# Minibinder substitutions against a phage gp6-like head-tail connector protein

A tryptophan lay in the modelled binding site of the phage gp6-like head-tail connector protein from Rhodobacterales, accompanied by a tyrosine, a leucine and several alanines. A 65-residue minibinder faced this largely helical surface with its second and third helices.

Target sequence: MIRPSLKVPPALPLVTLEELKVNARIGFDDDDALLQSYLNAAIAHLDGYAGILGRCLVTQTWEQGFVDWCYRLRLPFPDVASATIAYVDADGAEKSVAGSLFEIVEGPMGAEVVFKDDFSEPSLSDDAALPIKISFEAGYGAPGDVPDDITLVVTALARHWFDGQEGLPPQMVMLDKYRFVPV

Starting binder: SYEELIEEYLELAEEAIARGDYDEAQEYFIIIIEYAGDSDEAYKAPKAIRKAFESGKFDNYEANQ

Predicted structure:
């Protein structure tokens, strides 16, 4: 599977610096840049392609490229709310597939685009390395739609580092039920 | 080594801060921590970032953006 690329990052952070400071009972501003670095890193540790959970947290848009048609095109994440399919046809023109011609199905290896029987595969450009591109929204929704356990781990991890503690916080075990491991 | 990679990215962060590119500096801090992974020595990454702030390396970082 070709590496997906992030097209539109989350519109809002999972946890704001102010929320972290309230949770950690930090009433001063002197360490805001440092705290922001720990918060950003804690979110990045869990979220998206580079994260440890194998899923997107706050809804974000990714793009997956494909070489050729298949009746099932696998996406790299679960929890896909919507998708658009673009392709470069044999004449080099950019086209899209009508949304009525496919469905998004959640499976053990992530979401899949499944084409309906009346979909006729258009001819593809021979010159494009990835003539098919699927842009899709993946995630739980807004920050408040992300399970509270995940939000608690983000704040615990950032606080753990801010307190100068070694290892990882014990709250990390709360993530086990959210890990998406494609088979 | 991992310690050499931390120092390289801390230098890049300092250069970004000197240009006023605070978002870029924050991306370097993420990179430092993410390369540590879940190893027993992973705590050294956030500790190195803190020490850089405490030593004055990032004194030009504006508290309010």
């Amino acid at each position: 599977m070709i590496r997906p690329s992030l097209k539109v990052p989350p519109a809002l952070p999972l946890v704001t610096l102010e929320e972290l400071k309230v949770n950690a009972r930090i009433g001063f501003d002197d360490d805001d840049a440092l705290l922001q670095s720990y918060l950003n890193a804690a979110i990045a540790h869990l979220d998206g392609y580079a994260g440890i959970l194998g899923r997107c947290l706050v809804t974000q848009t990714w793009e997956q490229g494909f070489v050729d048609w298949c009746y099932r095109l696998r996406l790299p994440f679960p929890d896909v709310a919507s998708a658009t399919i673009a392709y470069v046809d044999a004449d080099g023109a950019e086209k899209s597939v009508a949304g009525s011609l496919f469905e998004i199905v959640e499976g053990p290896m992530g979401a899949e685009v499944v084409f309906k029987d009346d979909f006729s595969e258009p001819s593809l450009s021979d010159d494009a390395a990835l003539p098919i591109k699927i842009s899709f929204e993946a995630g739980y929704g807004a920050p408040g739609d992300v399970p509270d356990d995940i939000t608690l781990v983000v704040t615990a991890l950032a606080r753990h580092w801010f307190d100068g503690q070694e290892g990882l916080p014990p709250q990390m075990v709360m993530l086990d039920k959210y890990r998406f491991v494609p088979v | 080594s991992y310690e050499e990679l931390i120092e390289e990215y801390l230098e890049l962060a300092e250069e970004a801060i000197a240009r006023g590119d605070y978002d870029e500096a924050q991306e370097y801090f993420i990179i430092i921590i993410e390369y540590a992974g879940d190893s027993d020595e992973a705590y050294k990454a956030p500790k190195a970032i803190r020490k850089a702030f405490e030593s004055g390396k990032f004194d030009n970082y504006e508290a309010n953006q």

All structures and changes in binding came from computation, and none was measured. Target residues are labelled as such below, and all others belong to the binder.

## Helices 2 and 3

Step 1 made Q26L in helix 2. Q26 had hydrogen-bonded to target N40 and the backbone of target A33 and S37, and rested against target Q36 and S37. The predicted effect on binding was strongly unfavorable. No reliable pose emerged, perhaps because leucine cannot form side-chain hydrogen bonds.

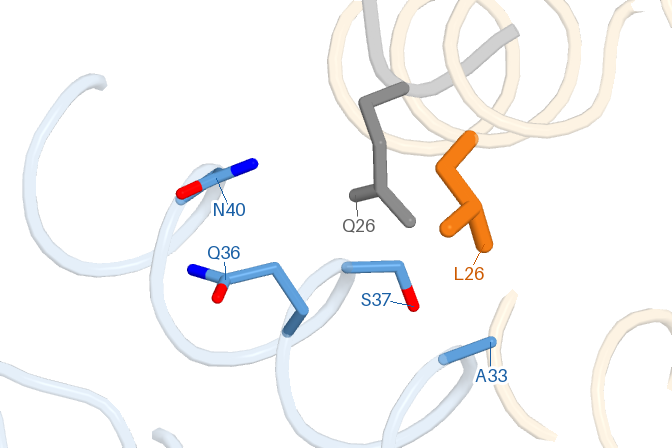
Q26L laid onto the earlier pose, with the old side chain gray, the new one orange, and target A33, Q36, S37 and N40 blue. Each close-up shows one of several predicted models, with close polar atoms joined by dashes; the text follows the consensus of the predictions, so the two can differ.

Step 2 combined P46L and R50V in helix 3. P46 had packed against target Y38 and W161, its backbone hydrogen-bonding to that tyrosine. R50 had touched target L34 and bonded to the backbone of target F162. Relative to the running best, modelled binding deteriorated sharply. The binder could not be placed confidently, and the two effects could not be separated.

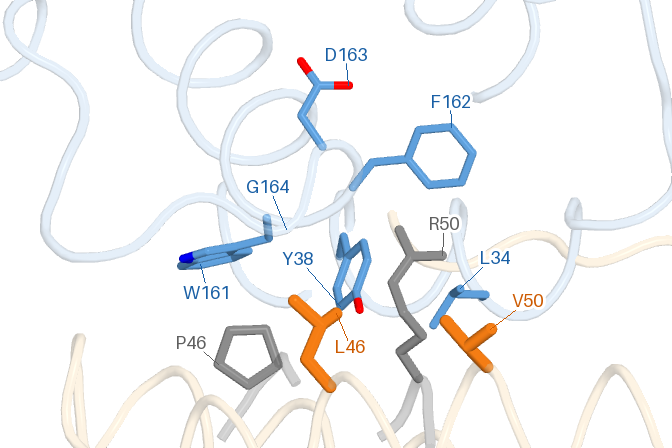
P46L and R50V laid onto the earlier pose, near target L34, Y38, W161 and F162.

Step 3 made I33V, where helix 2 met target A41 and W161. The computed interaction lost strength against the running best. Valine kept both contacts but, being a carbon smaller, probably filled the space less well.

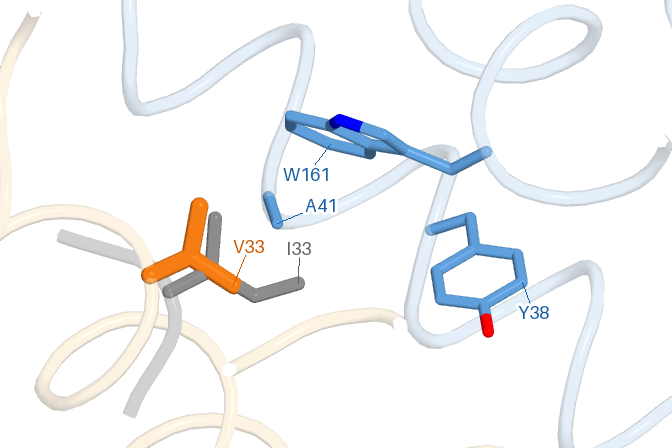
I33V beside target Y38, A41 and W161.

## Helix 2 and the C-terminal loop

Step 4 paired E34S with Y61Q. E34 in helix 2 had leaned on target H45, and Y61 in the loop on target A33. The outcome was a predicted loss of binding. Neither new residue held a steady contact, and Q26 let go of target A33 and Q36, although I30 gained target A44. Either substitution could have been responsible.

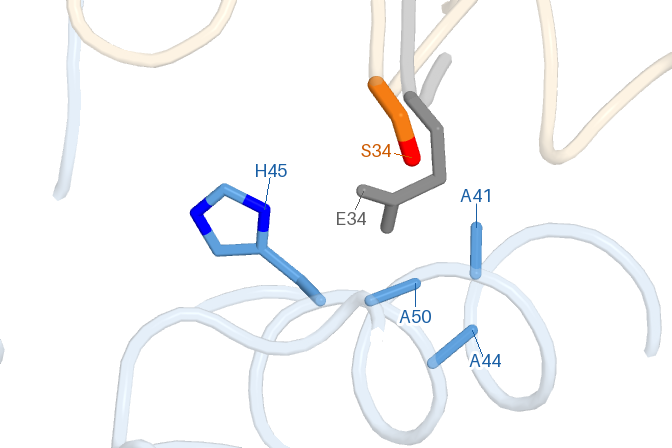
E34S with target A41, A44 and H45.

Step 5 made Y61H alone, replacing the ring that lay on target A33. In its presence, modelled binding appeared diminished. Histidine only grazed that alanine, the pose shifted, and Q26 again lost target A33 and Q36. The larger ring may have helped steady the starting arrangement.

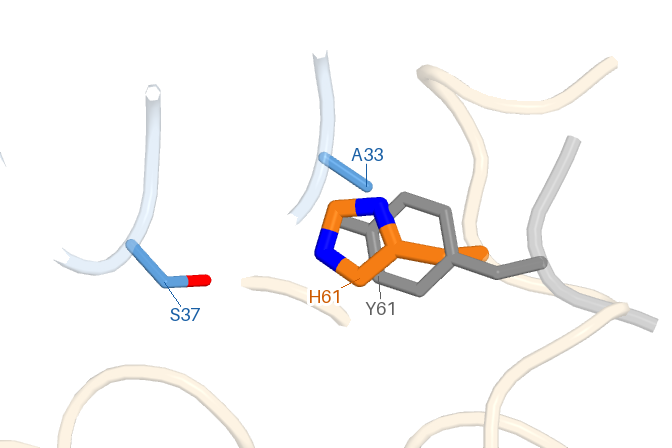
Y61H near target A33 and S37.

Step 6 combined Q26N and G37A in helix 2. Q26 had spanned target A33, Q36, S37 and N40, while G37 had no lasting contact. The predicted effect was favorable, and this variant became the running best. N26 packed against and hydrogen-bonded to target N40, and A37 brushed target H45. I30 gained target A44 and A63 gained target A33 and Q36, while F29 and Y61 lost their contacts. The shorter amide may have let the binder settle differently, or alanine may have stabilized the helix, but neither was tested alone.

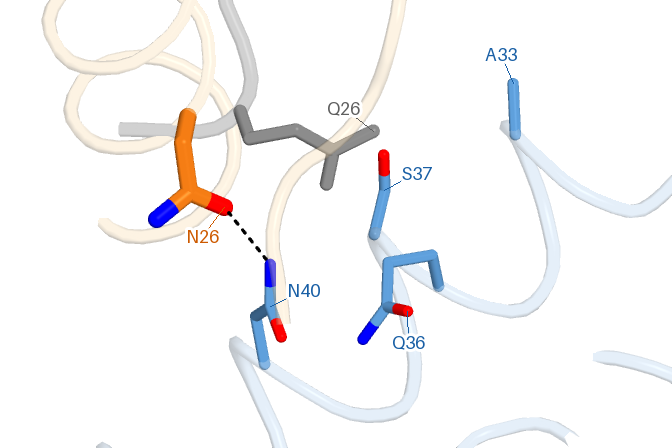
Q26N with target A33, Q36, S37 and N40.

## Around target Y38, H45 and W161

Step 7 made I33L and P46N. Both old residues had touched target W161, with I33 also on target A41 and P46 on target Y38. Relative to the new running best, predicted binding deteriorated greatly. There was no trustworthy pose. Altered branching at position 33 or polarity at position 46 could have spoiled the packing around the tryptophan.

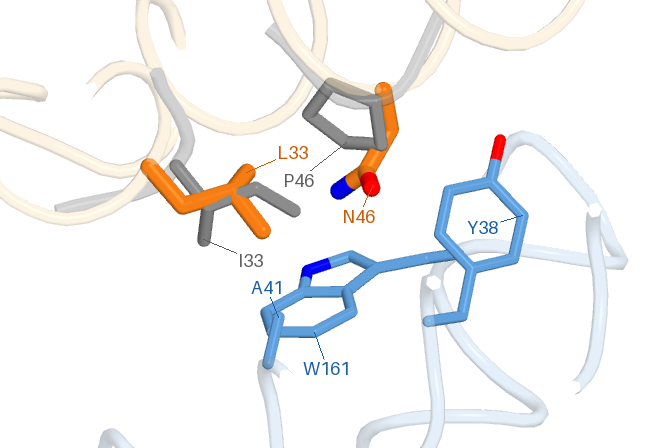
I33L and P46N laid onto the earlier pose, near target Y38, A41 and W161.

Step 8 made P46L by itself, removing the proline seated against target Y38 and W161. The modelled interaction lost a great deal of strength, and no dependable pose was found. Since leucine is also nonpolar, the site probably suited proline's compact shape or its constrained backbone.

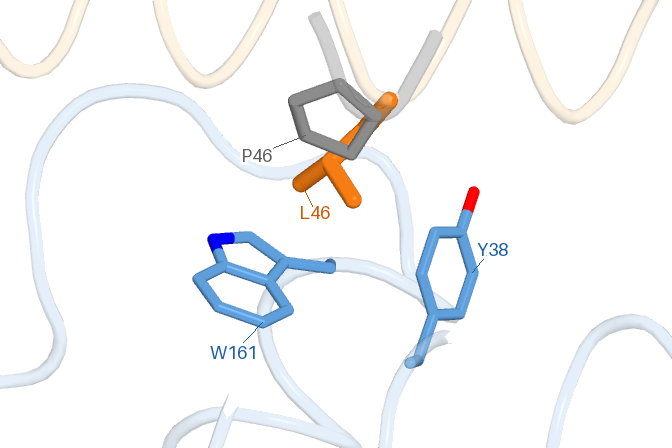
P46L laid onto the earlier pose, beside target Y38 and W161.

Step 9 joined A37V with I49E in helix 3. The old residues had only skimmed target H45 and L34, respectively. The outcome was a large predicted loss of binding, with the pose left uncertain. Such light contacts explained little, though valine favors helices less than alanine does, and glutamate may have brought charge into nonpolar surroundings.

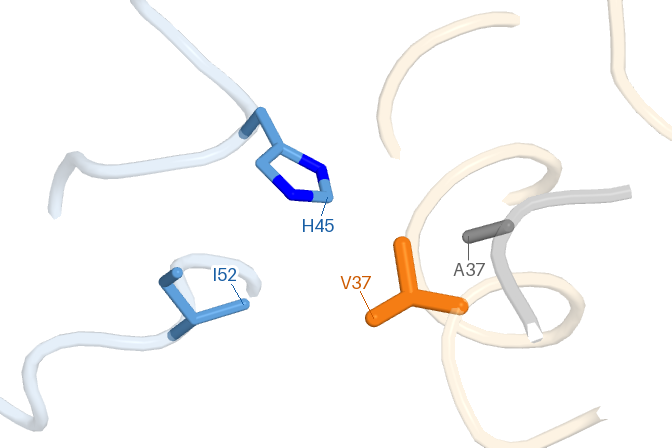
A37V with target H45 and I52.

## Helix 3 and the target loop

Step 10 made K47R, at a lysine in faint contact with target Y38 and G164. With this substitution, computed binding appeared enhanced, and it was carried forward alongside Q26N and G37A. R47 hydrogen-bonded to the backbone of target G164. Arginine's longer reach and additional donors likely suited this loop.

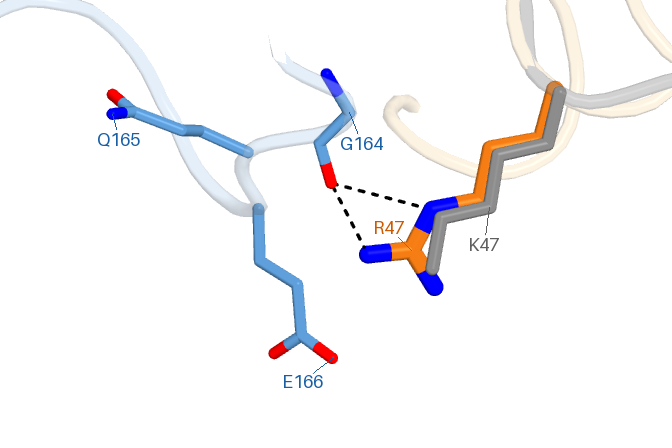
K47R beside target G164, Q165 and E166.

Step 11 combined R50L and F53I. R50 had lain against target L34 and F162, bonding to the latter's backbone, and F53 had covered target A33 and L34. The pair was predicted to reduce binding severely. No convincing pose remained. Loss of the hydrogen bond, the aromatic ring or both may have been the cause.

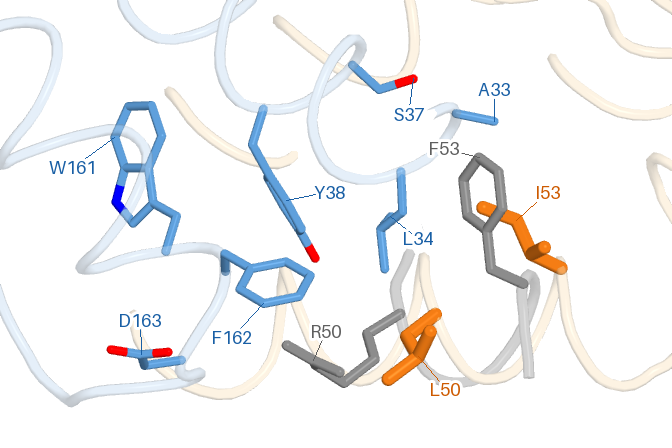
R50L and F53I with target A33, L34 and F162.

## Target H45 and E166

Step 12 made E34Q and K51D. E34 had packed against and hydrogen-bonded to target H45, whereas K51 in helix 3 had no steady target partner. The computed effect on binding was highly unfavorable. Q34 bonded instead to the backbone of target A44. F29 and Y61 regained their contacts, but A63, N64 and Q65 parted from target A33, N40 and P13, respectively, suggesting a disturbed C-terminal loop.

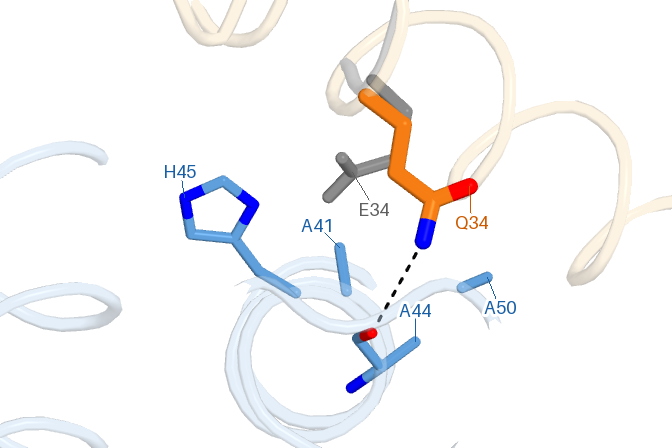
E34Q near target A41, A44 and H45.

Step 13 paired Y43A with E54K in helix 3. Y43 had rested on target E166, and E54 had made no persistent contact. Against the running best, expected binding deteriorated steeply, and the binder's placement was unreliable. Removing the tyrosine's packing surface was a plausible cause, but the charge reversal could also have contributed.

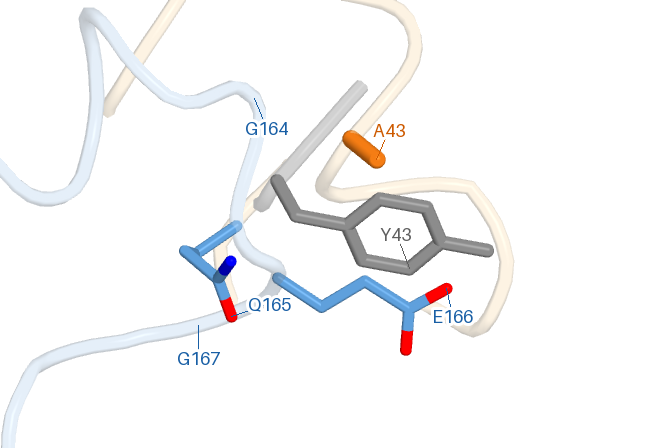
Y43A with target G164, Q165, E166 and G167.

Step 14 made E34Q alone, again changing the partner of target H45. The predicted interaction kept about the strength of the running best, and the substitution was not retained. The bond from Q34 to the backbone of target A44 may have offset the lost histidine contact. This pointed to K51D, alone or in combination, as the source of the loss in step 12, although position 51 had no contacts to explain it.

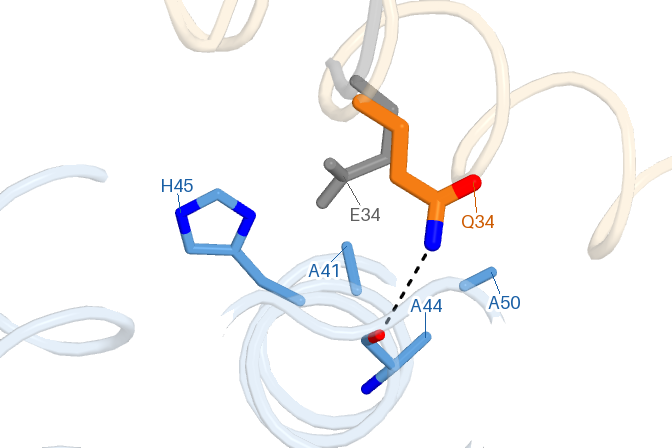
E34Q with target A44, H45 and A50.

## The target helix from A33 to H45

Step 15 combined I49T and F53Y. I49 had just reached target L34, and F53 had packed against target A33 and L34. The outcome was a heavy loss of modelled binding, with no credible pose. Each substitution added a hydroxyl near a nonpolar patch, where burying it may have been costly.

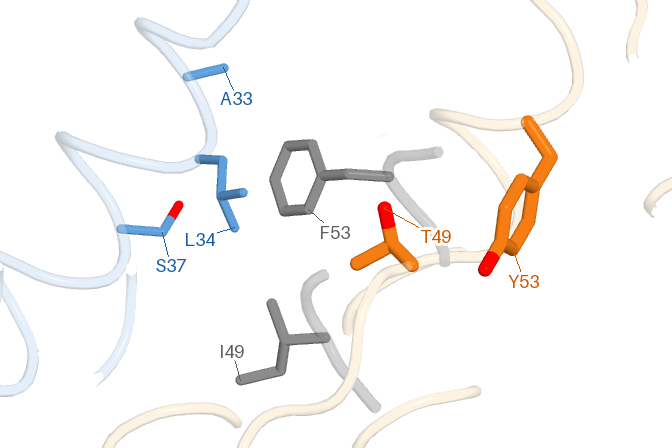
I49T and F53Y laid onto the earlier pose, near target A33, L34 and S37.

Step 16 made A37P and F53Y, changing the alanine that grazed target H45 and the ring over target A33 and L34. In their presence, predicted binding appeared greatly diminished, and the pose could not be trusted. Proline may have distorted helix 2. F53Y was also suspect, but was never tested alone.

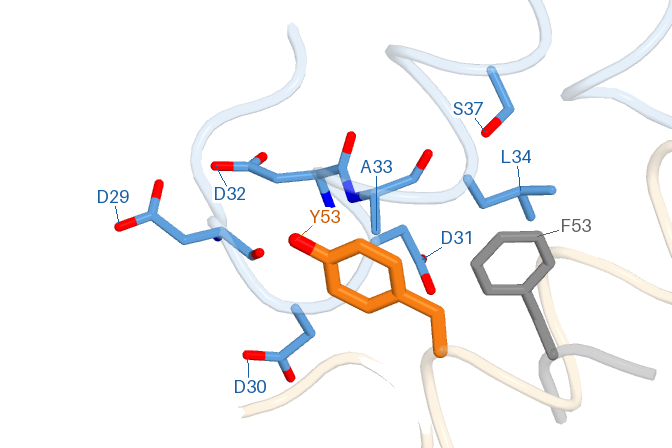
F53Y laid onto the earlier pose, near target D32, A33, L34 and S37.

Step 17 paired I30A with E34R. I30 had lain across target N40, A41 and A44, and E34 had engaged target H45. The variant was computed to reduce binding drastically. A30 held no steady contact, R34 scarcely reached target A50, and the pose moved. N26 lost target N40, I33 traded target W161 for that asparagine, and A37 engaged target A44 and H45. Lost nonpolar bulk, a long cationic side chain, or both may have displaced the helix.

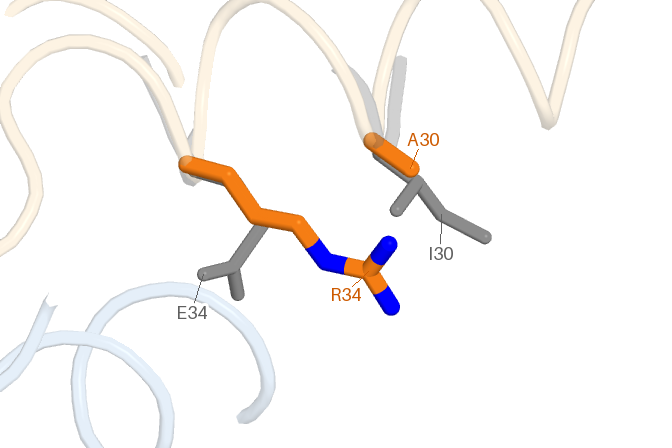
I30A and E34R, with the old binder laid onto the new pose.

## The whole interface

The best design came from step 10 and carried Q26N, G37A and K47R. It was predicted to bind far better than the start, with a confidently modelled interface.

Final binder: SYEELIEEYLELAEEAIARGDYDEANEYFIIIIEYAADSDEAYKAPRAIRKAFESGKFDNYEANQ

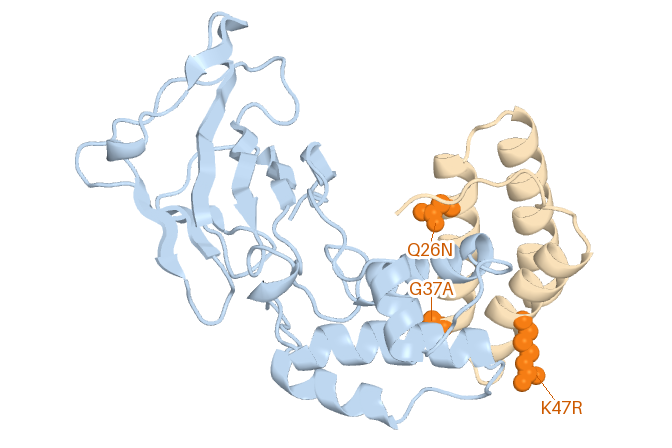
The final complex, with the target pale blue, the binder pale orange, and the side chains changed by Q26N, G37A and K47R as orange spheres.

The predictions favored a closely fitted nonpolar center: isoleucine at 30 over target A41 and A44, isoleucine at 33 against target W161, proline at 46 against target Y38 and W161, and phenylalanine at 53 over target A33 and L34. Single substitutions supported the choices at 33 and 46, while the evidence at 30 and 53 came only from pairs.

Around that center, they favored asparagine at 26 facing target N40, together with alanine at 37, and arginines at 47 and 50 bonding to the backbone of target G164 and F162. Position 34 accepted glutamate or glutamine. The best design also kept Y43 on target E166 and laid its C-terminal loop along target P13, A33, Q36 and N40.

The predictions argued against leucine at 26 or 46, valine at 33 and, in the starting design, histidine at 61. With less certainty, because these changes came in pairs, they also argued against aspartate at 51, polar groups at 49 or 53, valine or proline at 37, and smaller side chains at 30, 43 or 50.